Q: The target is a bacterial toxin, possibly a single domain of it: MIVWDEKKNIKLKLERNISFETVSDIILNKQYLDILDNPSRADQNLFVIEVNKYIYAVPFIIDKESNIVLKTIFPSRKLNKKYGGKND

The starting nanobody, numbered sequentially along its chain, is: QVQLVESGGGLVQAGGSLRLSCAASGRGFRVLAMGWFRQAPGKERDIVAAIEMSSGTTYYADSVKGRFTISRDNAKNTVYLQMNSLKPEDTAVYYCNANVRLLRTGGEYISWGQGTQVTVSS

Modelled complex:
Amino acid sequence: MIVWDEKKNIKLKLERNISFETVSDIILNKQYLDILDNPSRADQNLFVIEVNKYIYAVPFIIDKESNIVLKTIFPSRKLNKKYGGKND
Amino acid sequence: QVQLVESGGGLVQAGGSLRLSCAASGRGFRVLAMGWFRQAPGKERDIVAAIEMSSGTTYYADSVKGRFTISRDNAKNTVYLQMNSLKPEDTAVYYCNANVRLLRTGGEYISWGQGTQVTVSS
Repeated sequence: MIVWDEKKNIKLKLERNISFETVSDIILNKQYLDILDNPSRADQNLFVIEVNKYIYAVPFIIDKESNIVLKTIFPSRKLNKKYGGKND
Repeated sequence: QVQLVESGGGLVQAGGSLRLSCAASGRGFRVLAMGWFRQAPGKERDIVAAIEMSSGTTYYADSVKGRFTISRDNAKNTVYLQMNSLKPEDTAVYYCNANVRLLRTGGEYISWGQGTQVTVSS
């Protein structure tokens, strides 16, 4: 199951026009571009996704019930440089 | 195109109350979430309160918890911000925004209101 903090989700919708529902659909349909280790957080991995022609990182963990727990969604200039050529 | 119409700002003494309203008007969309942001002179625009329209889940900034209440009327695509126990620090331009989904395309975007001034005198 994919889960998240709904209060964080509301902020994402209003501040960044992106939501965990959108990310969850991408993950469930296997439409993410990559899964990376998080160099800053050994306990977290990152989904790399494209939404509205821009690349986002989605930190996540796997909890004890085997849920994918989404932590946040942030735009990444570094990842956009690496993956963004797919827009043409 | 969604238009957001704000009302209810004004001048009030510290300890007083104001109620802001924001209505989303137009056709062909569903409002997913609405929120209130504020910007004081020389500061960034920061979120104050927000509500997810379908679930009613709310968010409040720590500085307003217990004093401000956000509520919604889904039939009117309208949110309200009840501001109680106002402090001079609450003085700012208050902006409504909304995250909307277009029914025809499924595209989502953020729309902003024009802002309404709230001034709290000591």

A: Every structure and effect here comes from a predictive model, with no binding measurements behind it.

Q: What does Gly35→Arg do in the nanobody's CDR1?

A: The modelled interface deteriorates sharply. Gly35 lies just within reach of the target's Leu14, and with arginine there is no reliable pose. The spot probably lacks room for a long, charged side chain. The starting design remains the incumbent, the best so far.

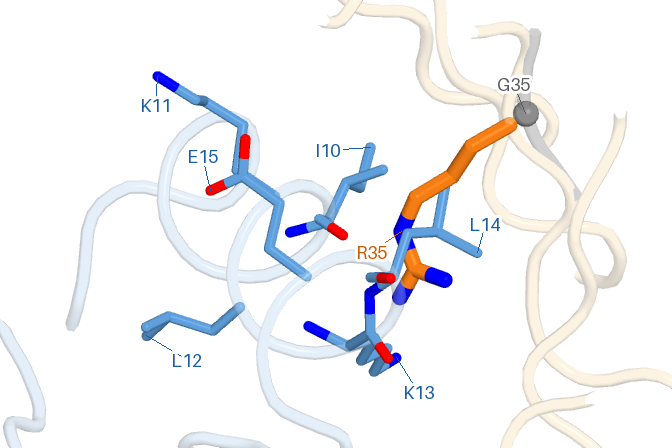
Gly35→Arg laid onto the earlier pose near target residues Ile10 to Glu15, with the old residue gray, the new orange and the target blue. Dashes in these pictures mark polar contacts in a single prediction; a bond that most other predictions lack is treated as absent in the text.

Q: And Glu108→Leu, in CDR3?

A: This variant is predicted to bind better and becomes the incumbent. Both residues hydrogen-bond through their backbone to the target's Asn17, so the contacts do not explain the gain. Shedding the negative charge may help.

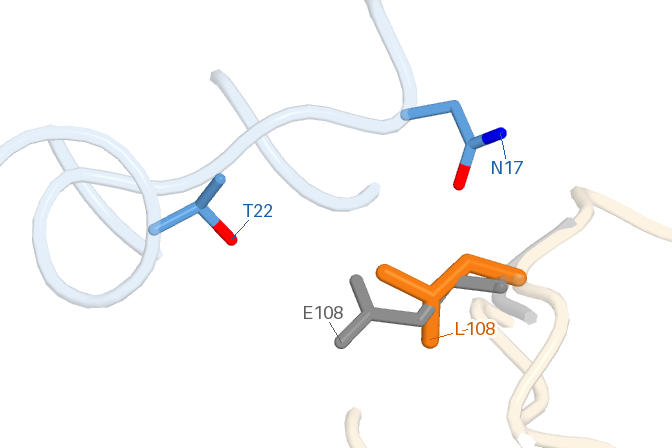
Glu108→Leu with the target's Asn17 and Thr22.

Q: What about Ala33→Val in CDR1, with Leu108→Glu and Tyr109→Lys in CDR3?

A: It is inferior by the score and is dropped. Valine reaches the target's Lys13 as well as Leu14, but the binder's Thr57 loses the target's Glu6. Positions 108 and 109 keep their contacts. Restoring glutamate undoes the previous gain, which could account for the decline.

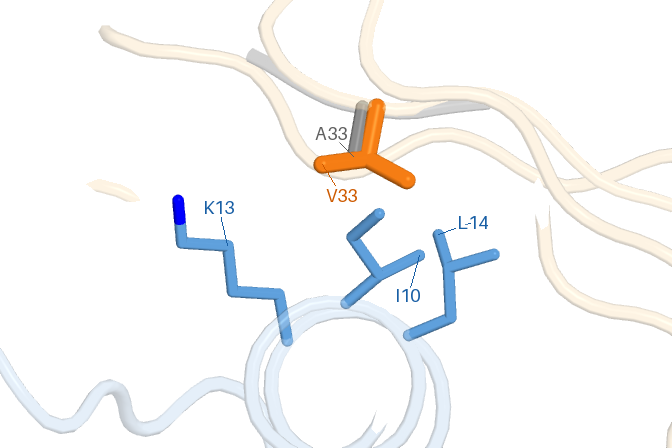
Ala33→Val with the target's Ile10, Lys13 and Leu14.

Q: How does Ala50→Leu in CDR2 fare with Asn99→Asp and Tyr109→Thr in CDR3?

A: A much weaker binder is expected, so the incumbent stays. The pose changes: Leu50 lies against the target's Glu6 and Ile10, where alanine grazed Ile10 and Leu14, and Thr109 loses touch. Asp99 trades a hydrogen bond to the target's Asn17 for one to Ser19 and a salt bridge with Lys13, but sits near the like-charged Glu21. No single substitution can be blamed.

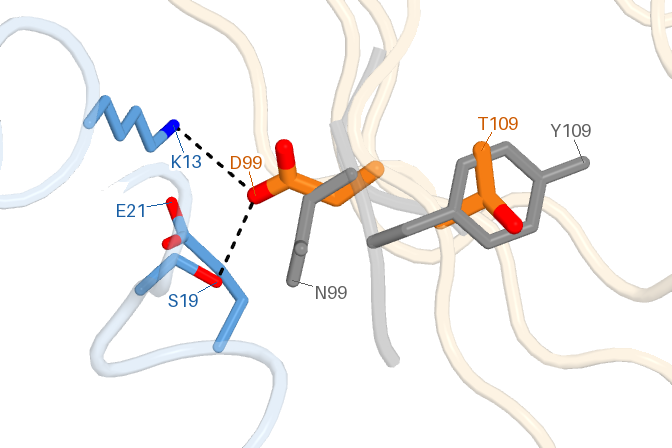
Asn99→Asp and Tyr109→Thr with the target's Lys13, Ser19 and Glu21, the old binder laid onto the new pose.

Q: What happens with Ile110→Trp in CDR3?

A: Predicted binding is far worse, and the variant is discarded. Isoleucine nestles against the target's Leu14, Glu15 and Asn17, whereas tryptophan yields no dependable pose. Its double ring is probably too bulky.

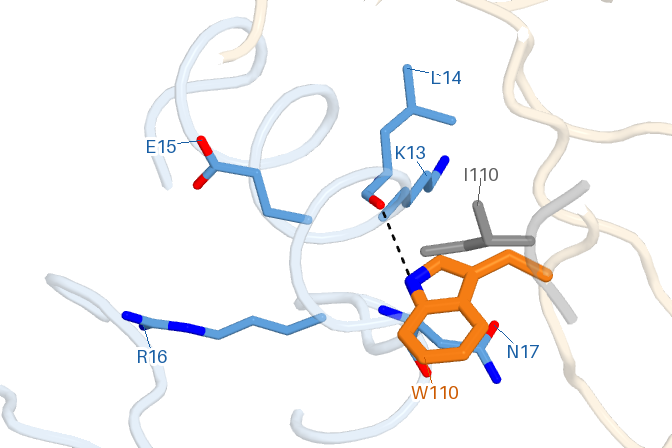
Ile110→Trp with target residues Lys13 to Asn17.

Q: And Asn99→Tyr, in the same loop?

A: The modelled interface improves, making this the incumbent. Asparagine rested on the target's Lys13 and hydrogen-bonded to Asn17; tyrosine packs against both. A broad ring along the lysine's hydrocarbon stem plausibly outweighs the lost bond.

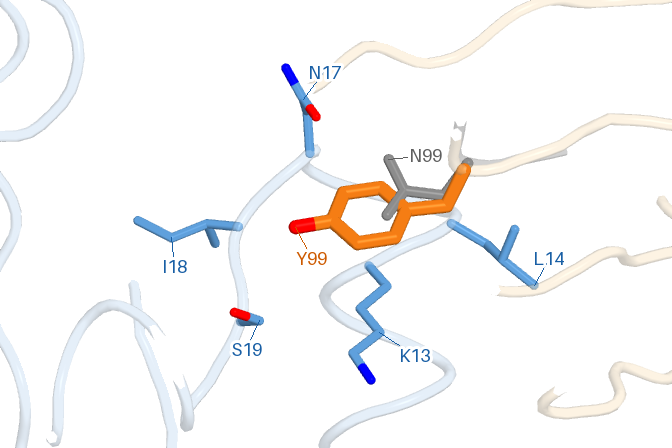
Asn99→Tyr with the target's Lys13, Leu14, Asn17, Ile18 and Ser19.

Q: What comes of Leu32→Glu in CDR1, Thr57→Ile in CDR2 and Leu108→Thr?

A: The combination is superior by the score, and all three are carried forward. Position 32 has no lasting target contact either way. Ile57 covers the target's Glu6 and Ile10 as threonine did, with a greasier side chain. Thr108 keeps the backbone bond to the target's Asn17 and adds a second hydrogen bond to it. That may contribute, but the credit cannot be divided.

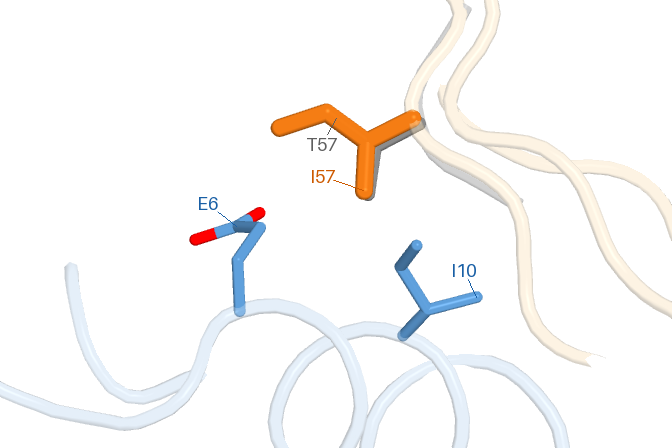
Thr57→Ile with the target's Glu6 and Ile10.

Q: How about Ala33→Phe, Thr58→Asp in CDR2 and Ile110→Ser?

A: This is expected to be a far weaker binder and is set aside. No credible pose emerges. Ala33 met the target's Leu14, Thr58 bonded to Lys7, and Ile110 spanned Leu14 to Asn17. Crowding at 33 or lost hydrophobic surface at 110 could be responsible.

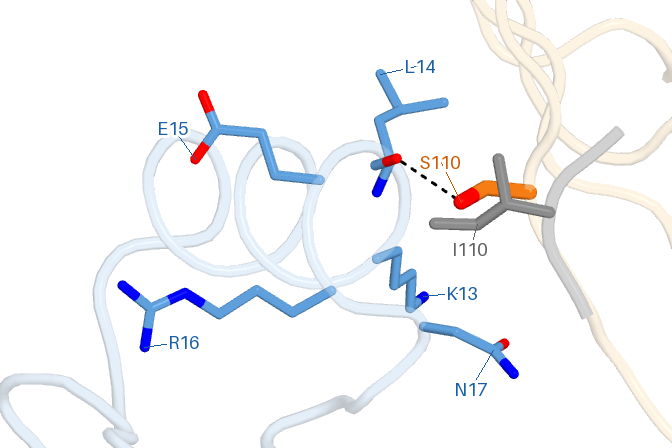
Ile110→Ser with target residues Lys13 to Asn17.

Q: What does Thr58→Leu do alone?

A: The score is essentially unchanged, so threonine stays. The backbone hydrogen bond to the target's Lys7 gives way to a glancing contact, suggesting that this bond contributes little.

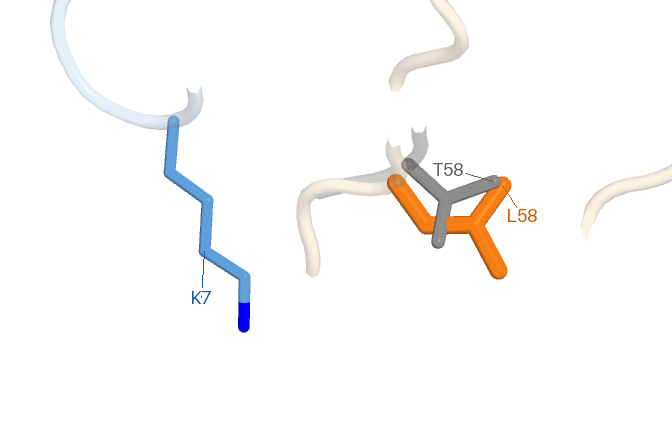
Thr58→Leu with the target's Lys7.

Q: And Ile57→Asn?

A: Predicted binding holds level, and the incumbent stands. Asparagine only brushes the target's Glu6 and Ile10, while the binder's Glu52 gains a salt bridge with the target's Lys13. Either these changes offset each other or close packing at 57 matters little.

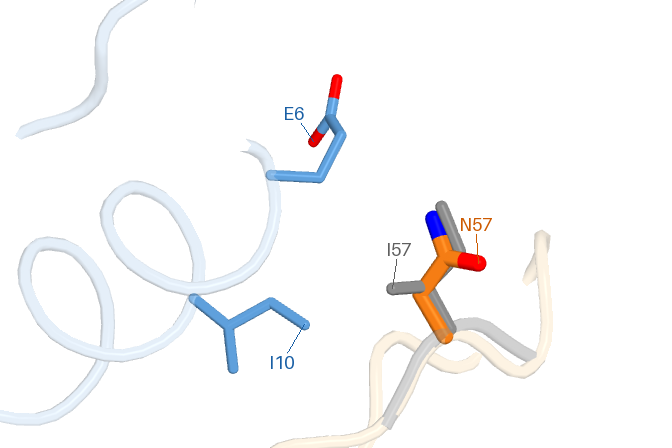
Ile57→Asn with the target's Glu6 and Ile10.

Q: What follows from Met34→Gln in CDR1, Tyr99→Leu and Ile110→Phe?

A: The modelled interface deteriorates greatly, and none is kept. Positions 34 and 99 retain their partners, but Phe110 misses the target's Glu15. Despite some new contacts in CDR2, the binder's Asn97 loses its hold on the target's Leu14, and Thr108 its backbone bond to Asn17. The larger ring may displace CDR3, though it is not tested alone.

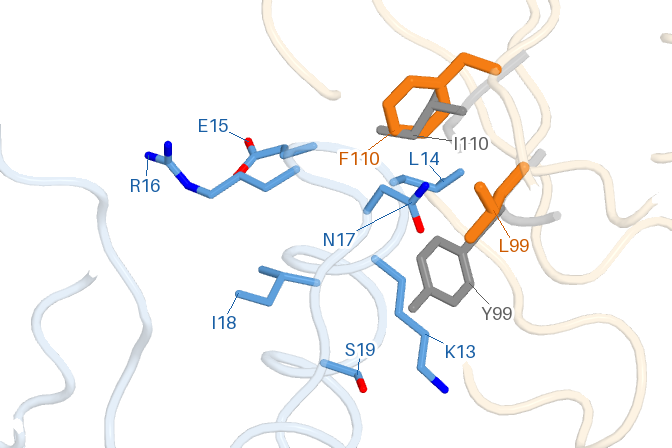
Ile110→Phe and Tyr99→Leu with target residues Lys13 to Ser19.

Q: What about Thr58→Asp by itself?

A: It scores about the same and is not adopted. Aspartate keeps the backbone bond to the target's Lys7 and adds a salt bridge, perhaps too exposed to water to count for much. This points to positions 33 and 110 as the likelier trouble in the earlier variant containing it.

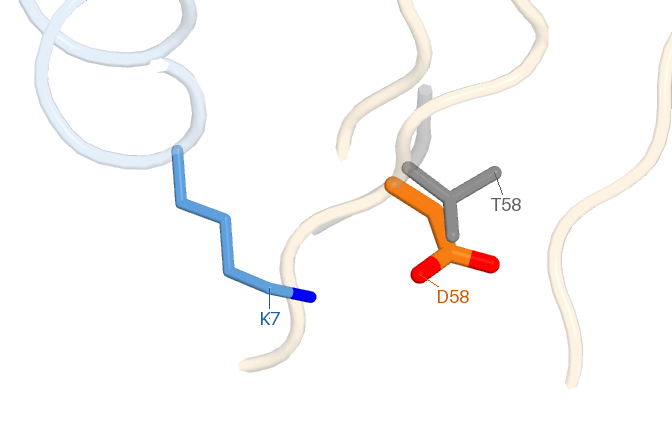
Thr58→Asp with the target's Lys7.

Q: And Tyr109→Phe?

A: There is no appreciable change in the score, so tyrosine remains. Either ring merely skims the target's Asn17, and the hydroxyl appears dispensable.

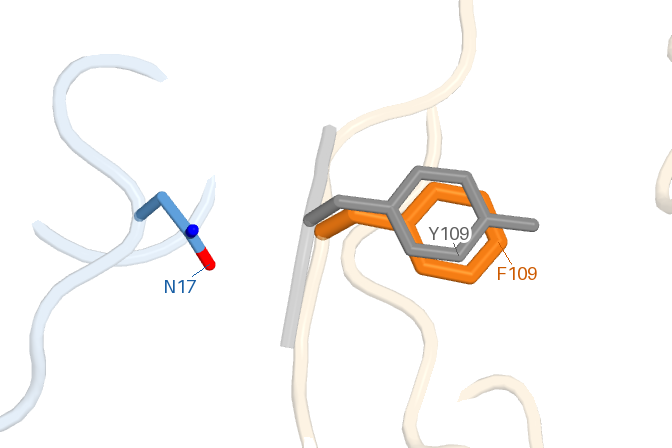
Tyr109→Phe with the target's Asn17.

Q: How do Ile51→Lys and Tyr59→Trp in CDR2 fare with Asn97→Trp in CDR3?

A: The variant is far inferior by the score and is rejected. The pose shifts: position 51 loses its faint contact with the target's Ile10, and 59 moves from Lys11 to Lys7 and Ile10. Trp97 still meets the target's Leu14 but lacks asparagine's hydrogen bond to its backbone, while the binder's Ala33 and Phe37 both lose Leu14. The added bulk probably pushes the binder out of register.

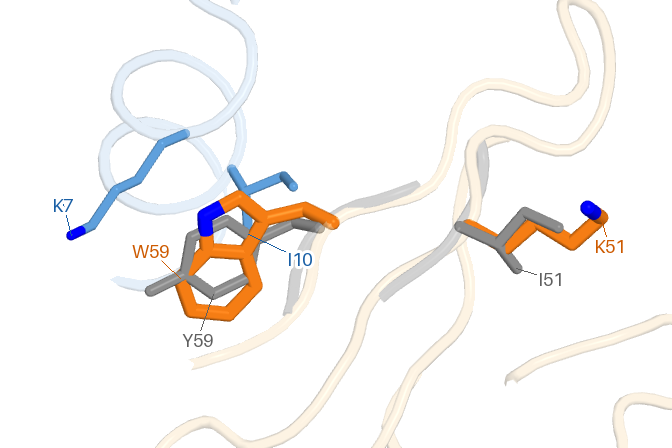
Tyr59→Trp and Ile51→Lys with the target's Lys7 and Ile10, the old binder laid onto the new pose.

Q: What does Gly35→Asn do?

A: It is predicted to bind much worse, leaving glycine in place. As with arginine, no trustworthy pose is found. Even a modest polar side chain seems hard to accommodate beside the target's Leu14.

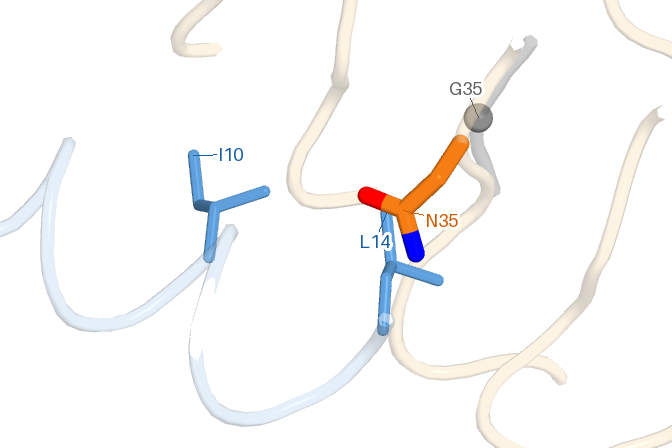
Gly35→Asn laid onto the earlier pose, with the target's Ile10 and Leu14.

Q: And Ile51→Thr?

A: The modelled interface is much as before, and the incumbent is retained. Both residues lie at the edge of contact with the target's Ile10, so this side chain probably has little part in binding.

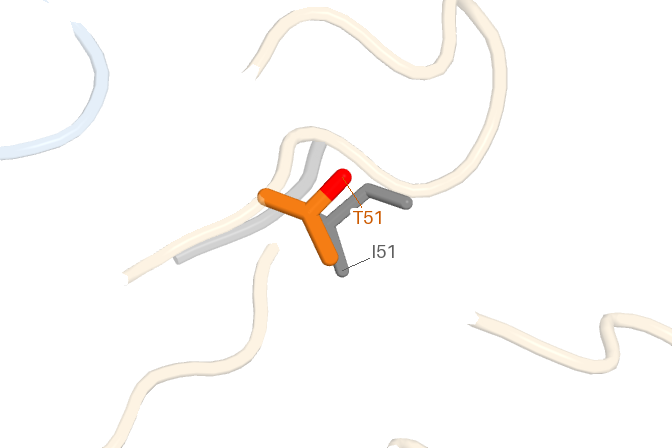
Ile51→Thr, with no target residue close enough to be drawn.

Q: What about Gly35→Ala, with Ala98→His and Tyr109→Thr in CDR3?

A: A weaker binder is expected, and the variant is dropped. Positions 98 and 109 remain marginal contacts. Ala35 and the binder's Tyr99 now press on the target's Leu14, while Asn97 stops packing against it. This fits tight space at 35, though the other substitutions may share responsibility.

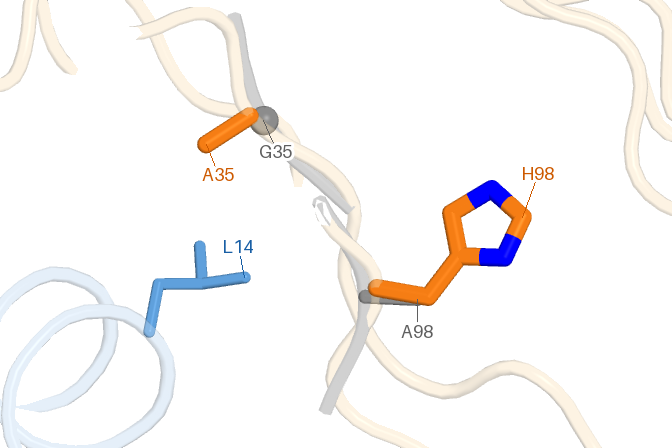
Gly35→Ala and Ala98→His with the target's Leu14.

Q: What happens with Ala33→Leu?

A: The modelled interface deteriorates, so alanine stays. Leucine reaches beyond the target's Leu14 to Ile10 and Lys13, but the binder's Glu52 and Ile57 both lose Ile10, and Glu52 nears the target's like-charged Glu6. A larger side chain seems to wedge CDR2 out of place, consistent with the declines in the variants carrying valine or phenylalanine here.

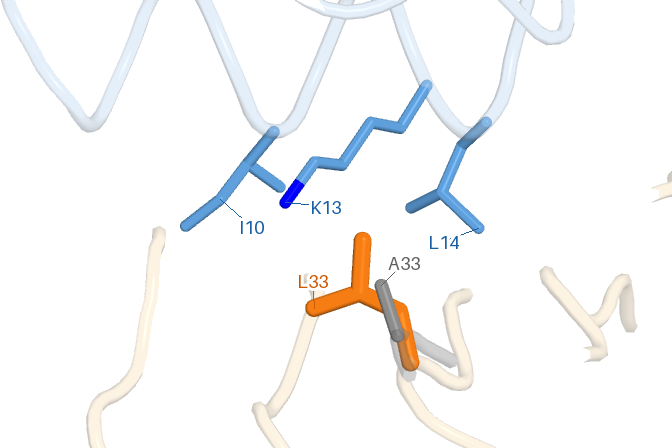
Ala33→Leu with the target's Ile10, Lys13 and Leu14.

Q: And Tyr59→Asp, Thr108→Ser and Ile110→Asn together?

A: Predicted binding is worse, and the incumbent holds. Asp59 replaces tyrosine's packing on the target's Lys11 with a salt bridge, and Asn110 bonds to the backbone of Lys13 but gives up Leu14, Glu15 and Arg16. Ser108 loses both bonds to the target's Asn17, and Asn97 its bond to Leu14. The new polar contacts apparently cannot repay those losses.

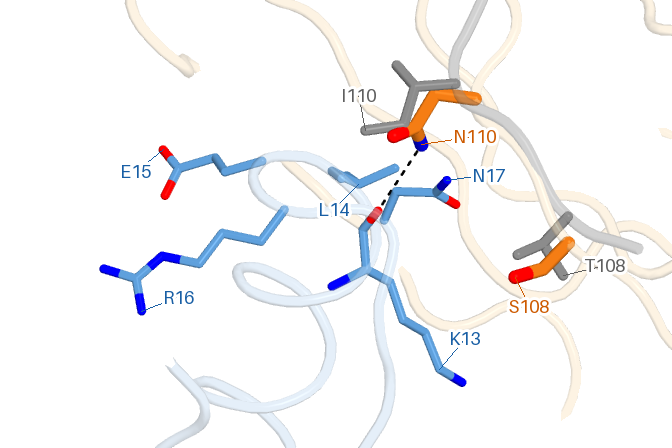
Ile110→Asn and Thr108→Ser with target residues Lys13 to Asn17.

Q: Which design is best overall?

A: The one carrying Leu32→Glu, Thr57→Ile, Asn99→Tyr and Glu108→Thr. It is predicted to bind far better than the start, with a confidently modelled interface: QVQLVESGGGLVQAGGSLRLSCAASGRGFRVEAMGWFRQAPGKERDIVAAIEMSSGITYYADSVKGRFTISRDNAKNTVYLQMNSLKPEDTAVYYCNAYVRLLRTGGTYISWGQGTQVTVSS

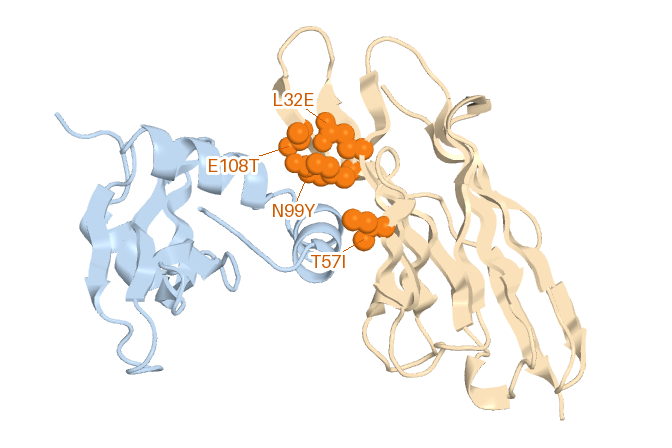
The final complex, with the target pale blue, the binder pale orange and the side chains that differ from the start as orange spheres.

Q: What does this target want from a binder?

A: The predictions favor a close fit around the target's helical Leu14 and the Asn17 in the adjoining loop. Around Leu14, they favor small residues at binder positions 33 and 35, Asn97 bonding to the target backbone, and a medium, branched hydrophobic residue at 110, with framework Phe37 alongside. Tyrosine at 99 covers the target's Lys13 and Asn17, and an uncharged residue suits 108, where threonine bonds twice to Asn17.

Along the helix, the binder's Ile47 and Tyr59 meet the target's Lys11, while Glu52 and Ile57 meet Ile10. Positions 51, 57, 58 and 109 tolerate the single substitutions tried. The predictions argue against enlarging 33 or 35, replacing Ile110 with an aromatic or polar residue, and giving up the fit around Leu14 for extra salt bridges.